# Minibinder design against a Roseobacteraceae acyl-CoA thioesterase

The target is an acyl-CoA thioesterase from Roseobacteraceae, a type of enzyme that hydrolyzes acyl-CoA thioesters. The site spans a helix rich in alanine and tryptophan, a neighboring strand and several charged residues nearby.

Target sequence: MSAHISWDLPVPFTVVFDVQPDDIDAYDHVNNTVYLRWIDAIAWAHSDAAGMTTAYCQSIGKGFAVHRHEIDYLRSAHLGDRVHVSTWIVKMDGKLRSDRRFQIVREQTGETLVRARTEYICTDLKSGRPTRIPDPFKTAYRVDPRIQEAVLASEQ

Starting design, an 85-residue minibinder: MKIRIRTPKEFLPDLSDEELEKFLENQVESMEKIAKKLKKFLGLSEDSEIVLSGAGPYVKINGKYYQIFIRKTGKGYDIKIEEYQ

Predicted starting complex, target first:
Amino acid sequence: MSAHISWDLPVPFTVVFDVQPDDIDAYDHVNNTVYLRWIDAIAWAHSDAAGMTTAYCQSIGKGFAVHRHEIDYLRSAHLGDRVHVSTWIVKMDGKLRSDRRFQIVREQTGETLVRARTEYICTDLKSGRPTRIPDPFKTAYRVDPRIQEAVLASEQ
Amino acid sequence: MKIRIRTPKEFLPDLSDEELEKFLENQVESMEKIAKKLKKFLGLSEDSEIVLSGAGPYVKINGKYYQIFIRKTGKGYDIKIEEYQ
Repeated sequence: MSAHISWDLPVPFTVVFDVQPDDIDAYDHVNNTVYLRWIDAIAWAHSDAAGMTTAYCQSIGKGFAVHRHEIDYLRSAHLGDRVHVSTWIVKMDGKLRSDRRFQIVREQTGETLVRARTEYICTDLKSGRPTRIPDPFKTAYRVDPRIQEAVLASEQ
Repeated sequence: MKIRIRTPKEFLPDLSDEELEKFLENQVESMEKIAKKLKKFLGLSEDSEIVLSGAGPYVKINGKYYQIFIRKTGKGYDIKIEEYQ
């Protein structure tokens, strides 16, 4: 039985997997760049699950591009750890921007290893310039009201 | 492919049984493709376990928004569908 995991926000989308030997430096710590790779992977997976695949975005010539990452490294992951990597869409302004939050938890202890936030700008894939969010993205990247309520409550 | 719907019929999207079954099969196939790509991206062996769970992005069906929760079970999938405002 896994330890209880206390997520920062309700209704996460989660990927669970084991830390790999190739993730580990000489001191048995997951390399800090690996956490960013995990964050990128779950954002990609979440978008794919919503039908916003690379192929689809290429077909309409628009996609969300990363503008900024903020990552807090709280505790190291180690070989033998099983990690839960979760994401939430926390901002969708309907015009240009969307944001995600992330939390990485060690299953064995329930401890949070990483907290992160990524800010995205809707981008014309050919020119690289900002462009207006198309309607299919508004549905796919809509902020869940339960998440919105939790975010607002935490900002008081 | 075994798909068990955990949502009572009165709360399911307004789709025919055939339409709903096809829609859910497509969601499961998508999740399987995602899991395969994730294993490769994360450097996991083919026999490694990877689990995708929890709330996915929202879908719009006949003017209403639904959230699809998929949980892999042994040889199949449990799916819960929740309408929200």

The binder lays its first helix against the target helix and pairs its second strand with the target strand. All structures and binding changes here are computed predictions, with no laboratory measurement behind them. Each design edits the best binder so far, called the working design.

1. S30K/S53A/E82K. Binder S30 has no steady target contact, S53 pairs with the backbone of target T14, and E82 forms a salt bridge with target R146. The set is predicted to be deleterious. A53 keeps the backbone bond, but neither lysine finds a partner. The likeliest cost is the lost salt bridge, since E82K puts a positive charge where a negative one met arginine.

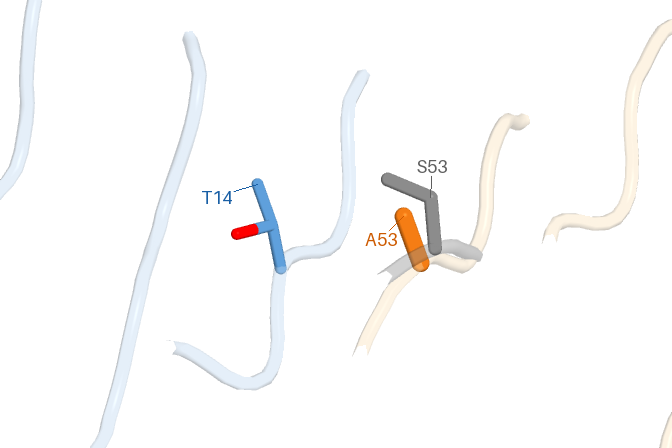
S53A beside target T14, with the old side chain in gray, the new one in orange and target residues in blue. Dashes in these pictures mark polar contacts in a single prediction; the text counts only contacts that most of the models share.

2. S53H/P57H/K60S. S53 bonds to the backbone of target T14, P57 rests on target A49 and A50, and K60 has no steady contact. The predicted effect is strongly deleterious. The binder can no longer be placed reliably, so contacts cannot explain the result or single out an edit.

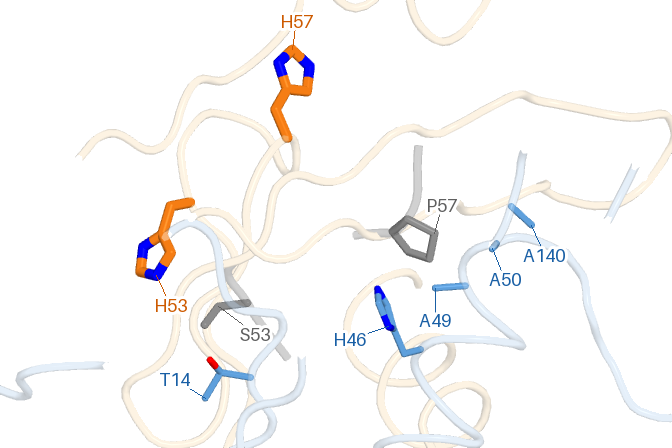
P57H and S53H overlaid on the earlier pose, with target T14, H46, A49 and A50.

3. S30R. The serine, in the binder's first helix, makes no lasting contact with the target. This edit is predicted to be beneficial and joins the working design. R30 hydrogen-bonds to the backbone of target A49. Its long side chain and guanidinium tip probably suit a backbone carbonyl that neither serine nor the lysine of design 1 engages.

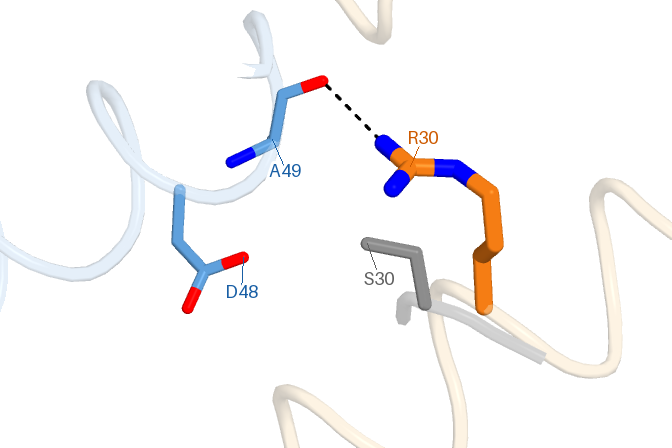
S30R with target D48 and A49.

4. R30S/I34Q/L52T. R30 bonds to target A49, I34 sits against target A45, D48 and A49, and L52 grazes target F13 through V15. Together the edits are predicted to be strongly deleterious. S30 loses the bond, Q34 hydrogen-bonds to target A45 and D48, and T52 meets target F13. Undoing S30R probably accounts for part of the loss, and polar glutamine may fit the alanine patch less well than isoleucine.

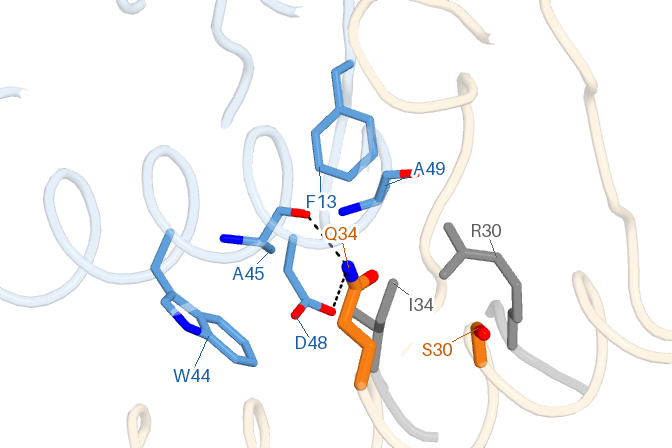
I34Q and R30S with target W44, A45, D48 and A49.

5. L44Y/G56S/Y58P. Binder loop residue L44 touches target F17 and Q20. In the third strand, G56 skims target A49 and A50, while Y58 lies against target T139, A140 and R142. The combination is predicted to be deleterious. Y44 adds hydrogen bonds to target D23 and W38, but S56 has no steady contact and P58 only brushes target T139. Removing an aromatic ring and putting proline in a strand may outweigh the new bonds.

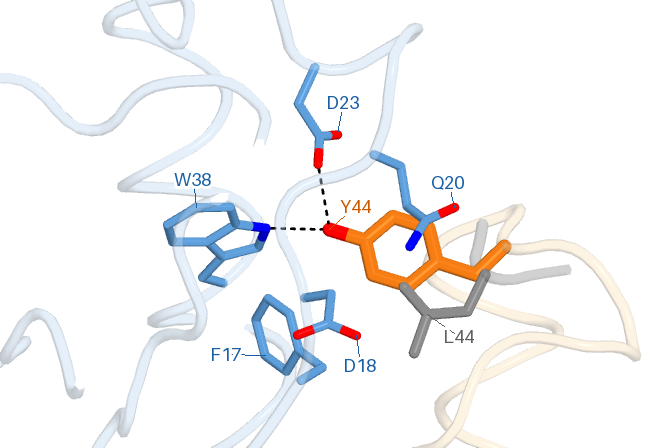
L44Y with target F17, Q20, D23 and W38.

6. L42F/L44K/P57S. L42 contacts target F17, W38 and A41, L44 contacts target F17 and Q20, and P57 now only grazes target A49 and A50. A strongly deleterious effect is predicted. F42 keeps the same partners, while K44 trades target F17 for a salt bridge with target D23. Binder Y58, next to S57, loses target T139 and A140. Poorer nonpolar contact in the loop or a looser third strand could be responsible.

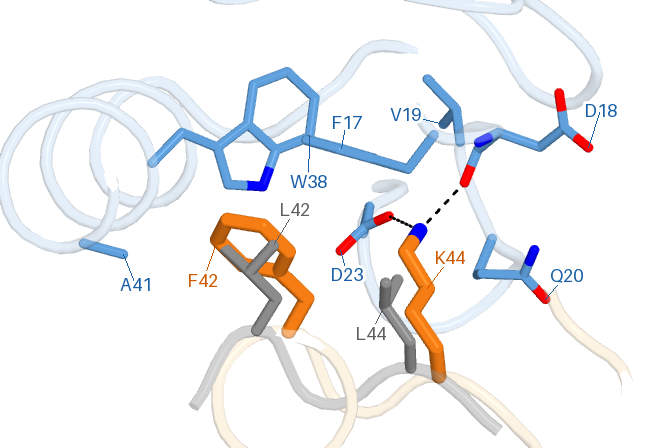
L42F and L44K with target F17, Q20, D23, W38 and A41.

7. G54A/G56A/F69I. G54 lightly touches target P12 and F13, G56 skims target A49 and A50, and F69 leans on target V11. These edits are predicted to be strongly deleterious. A54 reaches target F13, but A56 and I69 have no steady partners. The glycines may permit a backbone shape that alanine resists, or the lost ring may matter more.

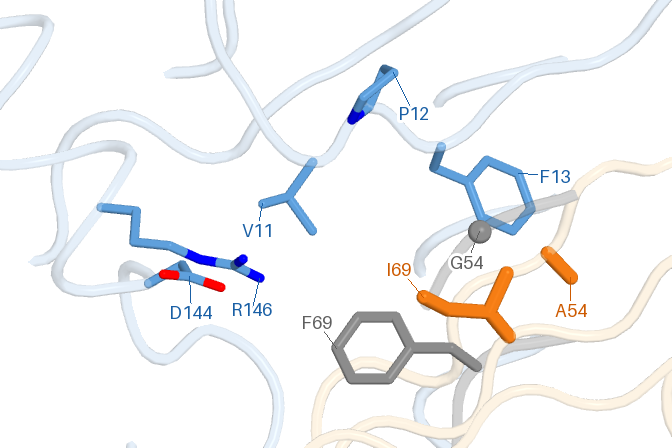
G54A and F69I with target V11, P12 and F13.

8. L42R/G43R/Y58F. L42 nestles against target F17, W38 and A41, G43 brushes target Q20, and Y58 meets target T139, A140 and R142. The prediction is strongly deleterious. No dependable placement emerges, so the new contacts are unknown. Forcing a charge into the nonpolar surroundings of binder position 42 is one plausible cause.

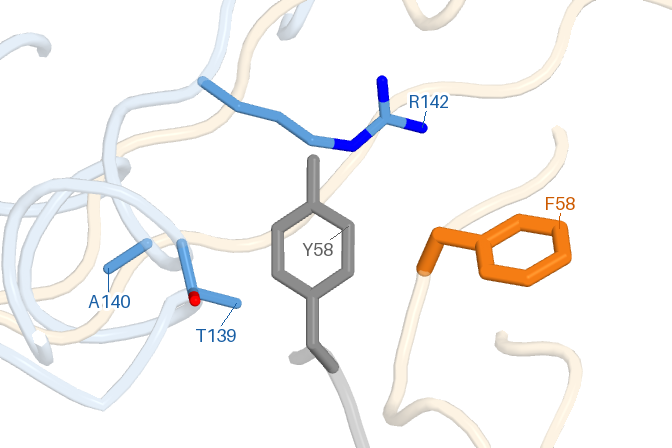
Y58F overlaid on the earlier pose, with target T139, A140 and R142.

9. S48T. This binder loop serine has no steady contact. The edit is predicted to be neutral and is not kept. T48 also has no partner, as might be expected of a conservative swap outside the interface. The salt bridge from binder E49 to target R82 disappears, suggesting that it contributes little.

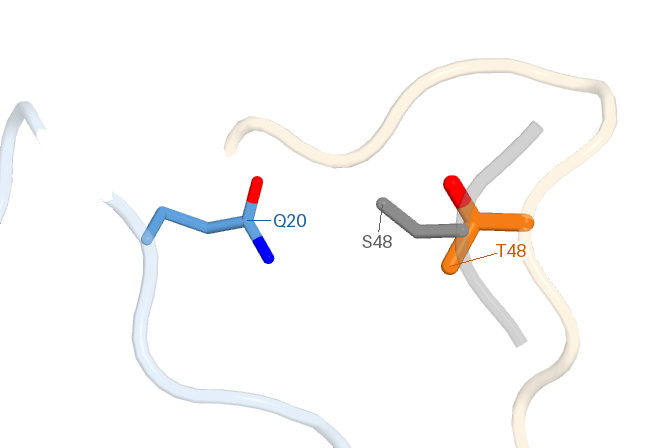
S48T with target Q20.

10. E82W. E82, in the binder's last strand, pairs with target R146. On its own, this edit is predicted to be strongly deleterious. The modelled complex is too uncertain to show new contacts. As in design 1, the acid appears to matter, and tryptophan's bulk may add a further penalty.

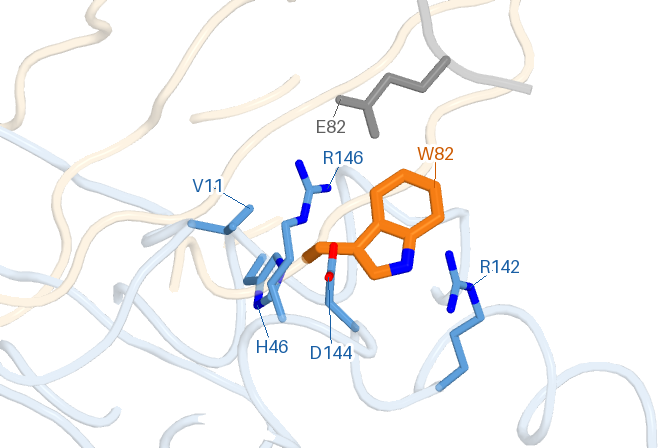
E82W overlaid on the earlier pose, with target R142, D144 and R146.

11. L38K. From the binder helix, L38 reaches target V15, A41, W44 and A45. The swap is predicted to be strongly deleterious. K38 still touches target W44 and A45 but loses the others. This nonpolar patch probably favors a branched hydrocarbon and offers little to compensate for burying a charge.

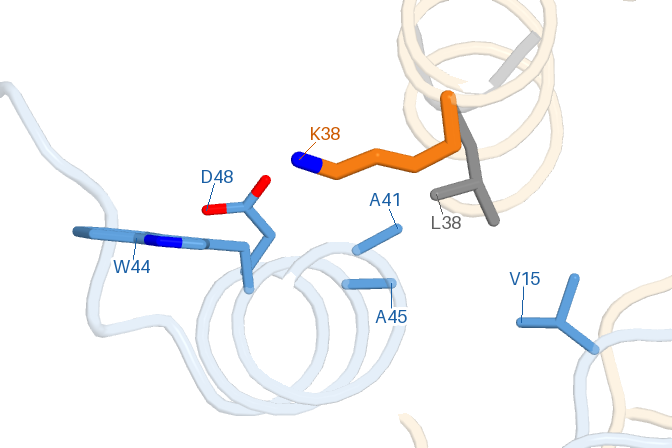
L38K with target V15, A41, W44 and A45.

12. L44Y/L52V/S53E. L44 touches target F17 and Q20, L52 grazes target F13 through V15, and S53 pairs with the backbone of target T14. Predicted to be beneficial, all three edits enter the working design. Y44 again hydrogen-bonds to target D23 and W38, V52 settles against target F13, and E53 keeps the backbone bond. Tyrosine plausibly suits this mixed aromatic and polar patch, and valine favors strands, but no edit is tested alone.

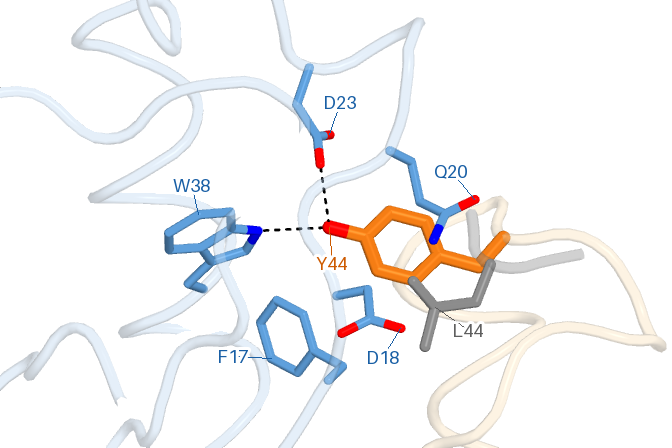
L44Y among target F17, Q20, D23 and W38.

13. K37A/R71M/Y84W. K37 lies along target W44 and forms a salt bridge with target D48, R71 has no steady contact, and Y84 rests on target R142. The set is predicted to be strongly deleterious. With the binder's position unresolved, the cause is uncertain. Alanine cannot supply lysine's reach or charge, and tryptophan may crowd target R142.

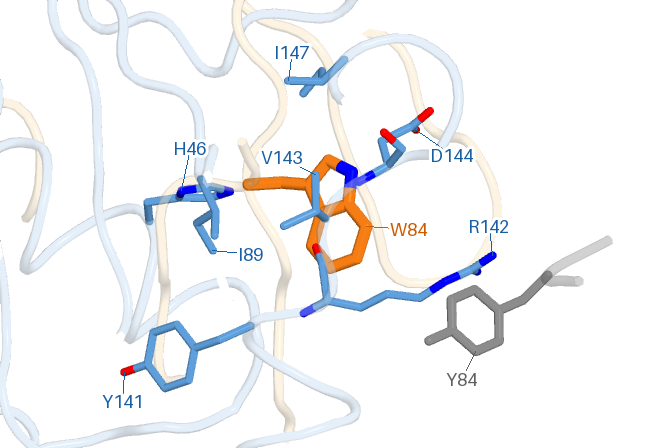
Y84W overlaid on the earlier pose, with target H46, Y141, R142 and D144.

14. F41Y. Binder F41 contacts target D40, A41 and W44 and makes a backbone hydrogen bond with target R37. The predicted effect is neutral, so the working design stands. Y41 keeps the ring's contacts and hydrogen-bonds to target D40 instead. The new bond may only repay the cost of taking the hydroxyl out of water.

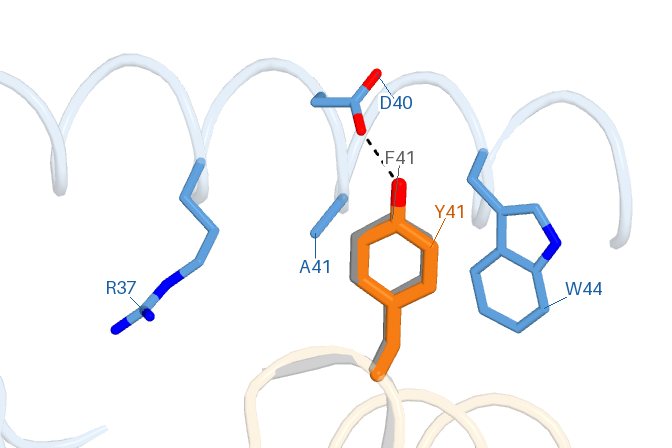
F41Y with target R37, D40, A41 and W44.

15. F11Q/K37R/L42F. F11 has no steady contact, K37 engages target W44 and D48, and L42 now touches only target A41. This combination is predicted to be neutral and is not carried forward. Q11 stays unengaged, and binder R37 reproduces lysine's contacts. F42 adds target F17 and W38, but binder F41 loses target D40 and W44, so the changes may cancel.

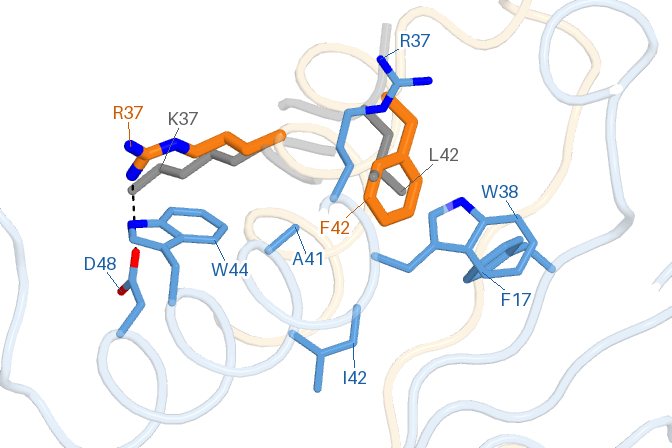
L42F and K37R with target F17, W38, A41, W44 and D48.

16. P8I/M31F/L42F. P8 has no lasting contact, M31 brushes target F13 and A49, and L42 meets target A41. The edits are predicted to be neutral, leaving the working design unchanged. F31 sits more fully against target F13 and A49, and F42 again adds target F17 and W38. Binder F41 loses the same partners as in design 15, perhaps because the adjacent rings compete for room.

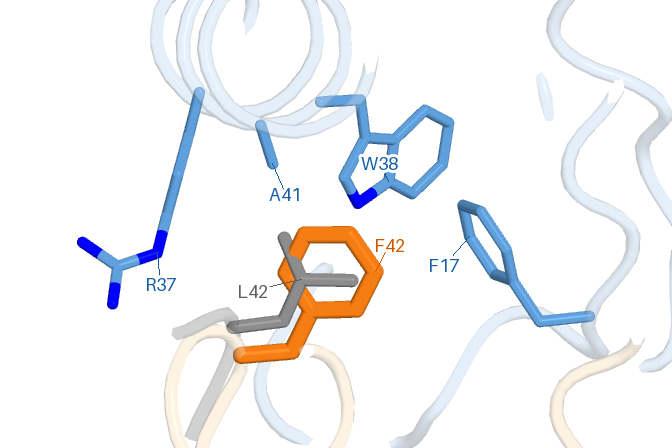
L42F with target F17, R37, W38 and A41.

The best overall is design 12, which carries S30R/L44Y/L52V/S53E. It is predicted to be far better than the start, and its interface is modelled with confidence.

Final design: MKIRIRTPKEFLPDLSDEELEKFLENQVERMEKIAKKLKKFLGYSEDSEIVVEGAGPYVKINGKYYQIFIRKTGKGYDIKIEEYQ

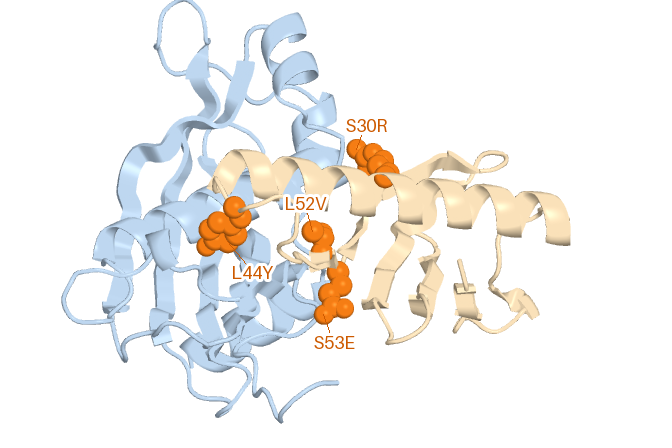
The final complex, with the target in pale blue, the binder in pale orange and the side chains of S30R/L44Y/L52V/S53E as orange spheres.

The predictions favor a nonpolar helix face, formed by binder I34, L38, F41 and L42, over target V15, A41, W44, A45 and A49. Tyrosine appears tolerated at binder position 41 and phenylalanine at 42. Alongside, binder positions 51 and 53 pair with target V16 and T14 through the backbone, a bond that serine, alanine and glutamate all retain at 53. Binder V52, Y58, F69 and Y84 cover target F13, T139, V11 and R142, respectively.

Around this core, the predictions favor arginine at binder position 30 for the backbone of target D48 and A49, and glutamate at 82 for target R146. Combined edits also point, less firmly, to lysine or arginine at 37 for target D48 and tyrosine at 44 for target D23 and W38. The clearest things to avoid are a positive charge at binder position 38 and replacing the acid at 82. Charge at 42, a polar residue at 34 and edits across 54 to 58 are also suspect, though each appears only alongside other edits.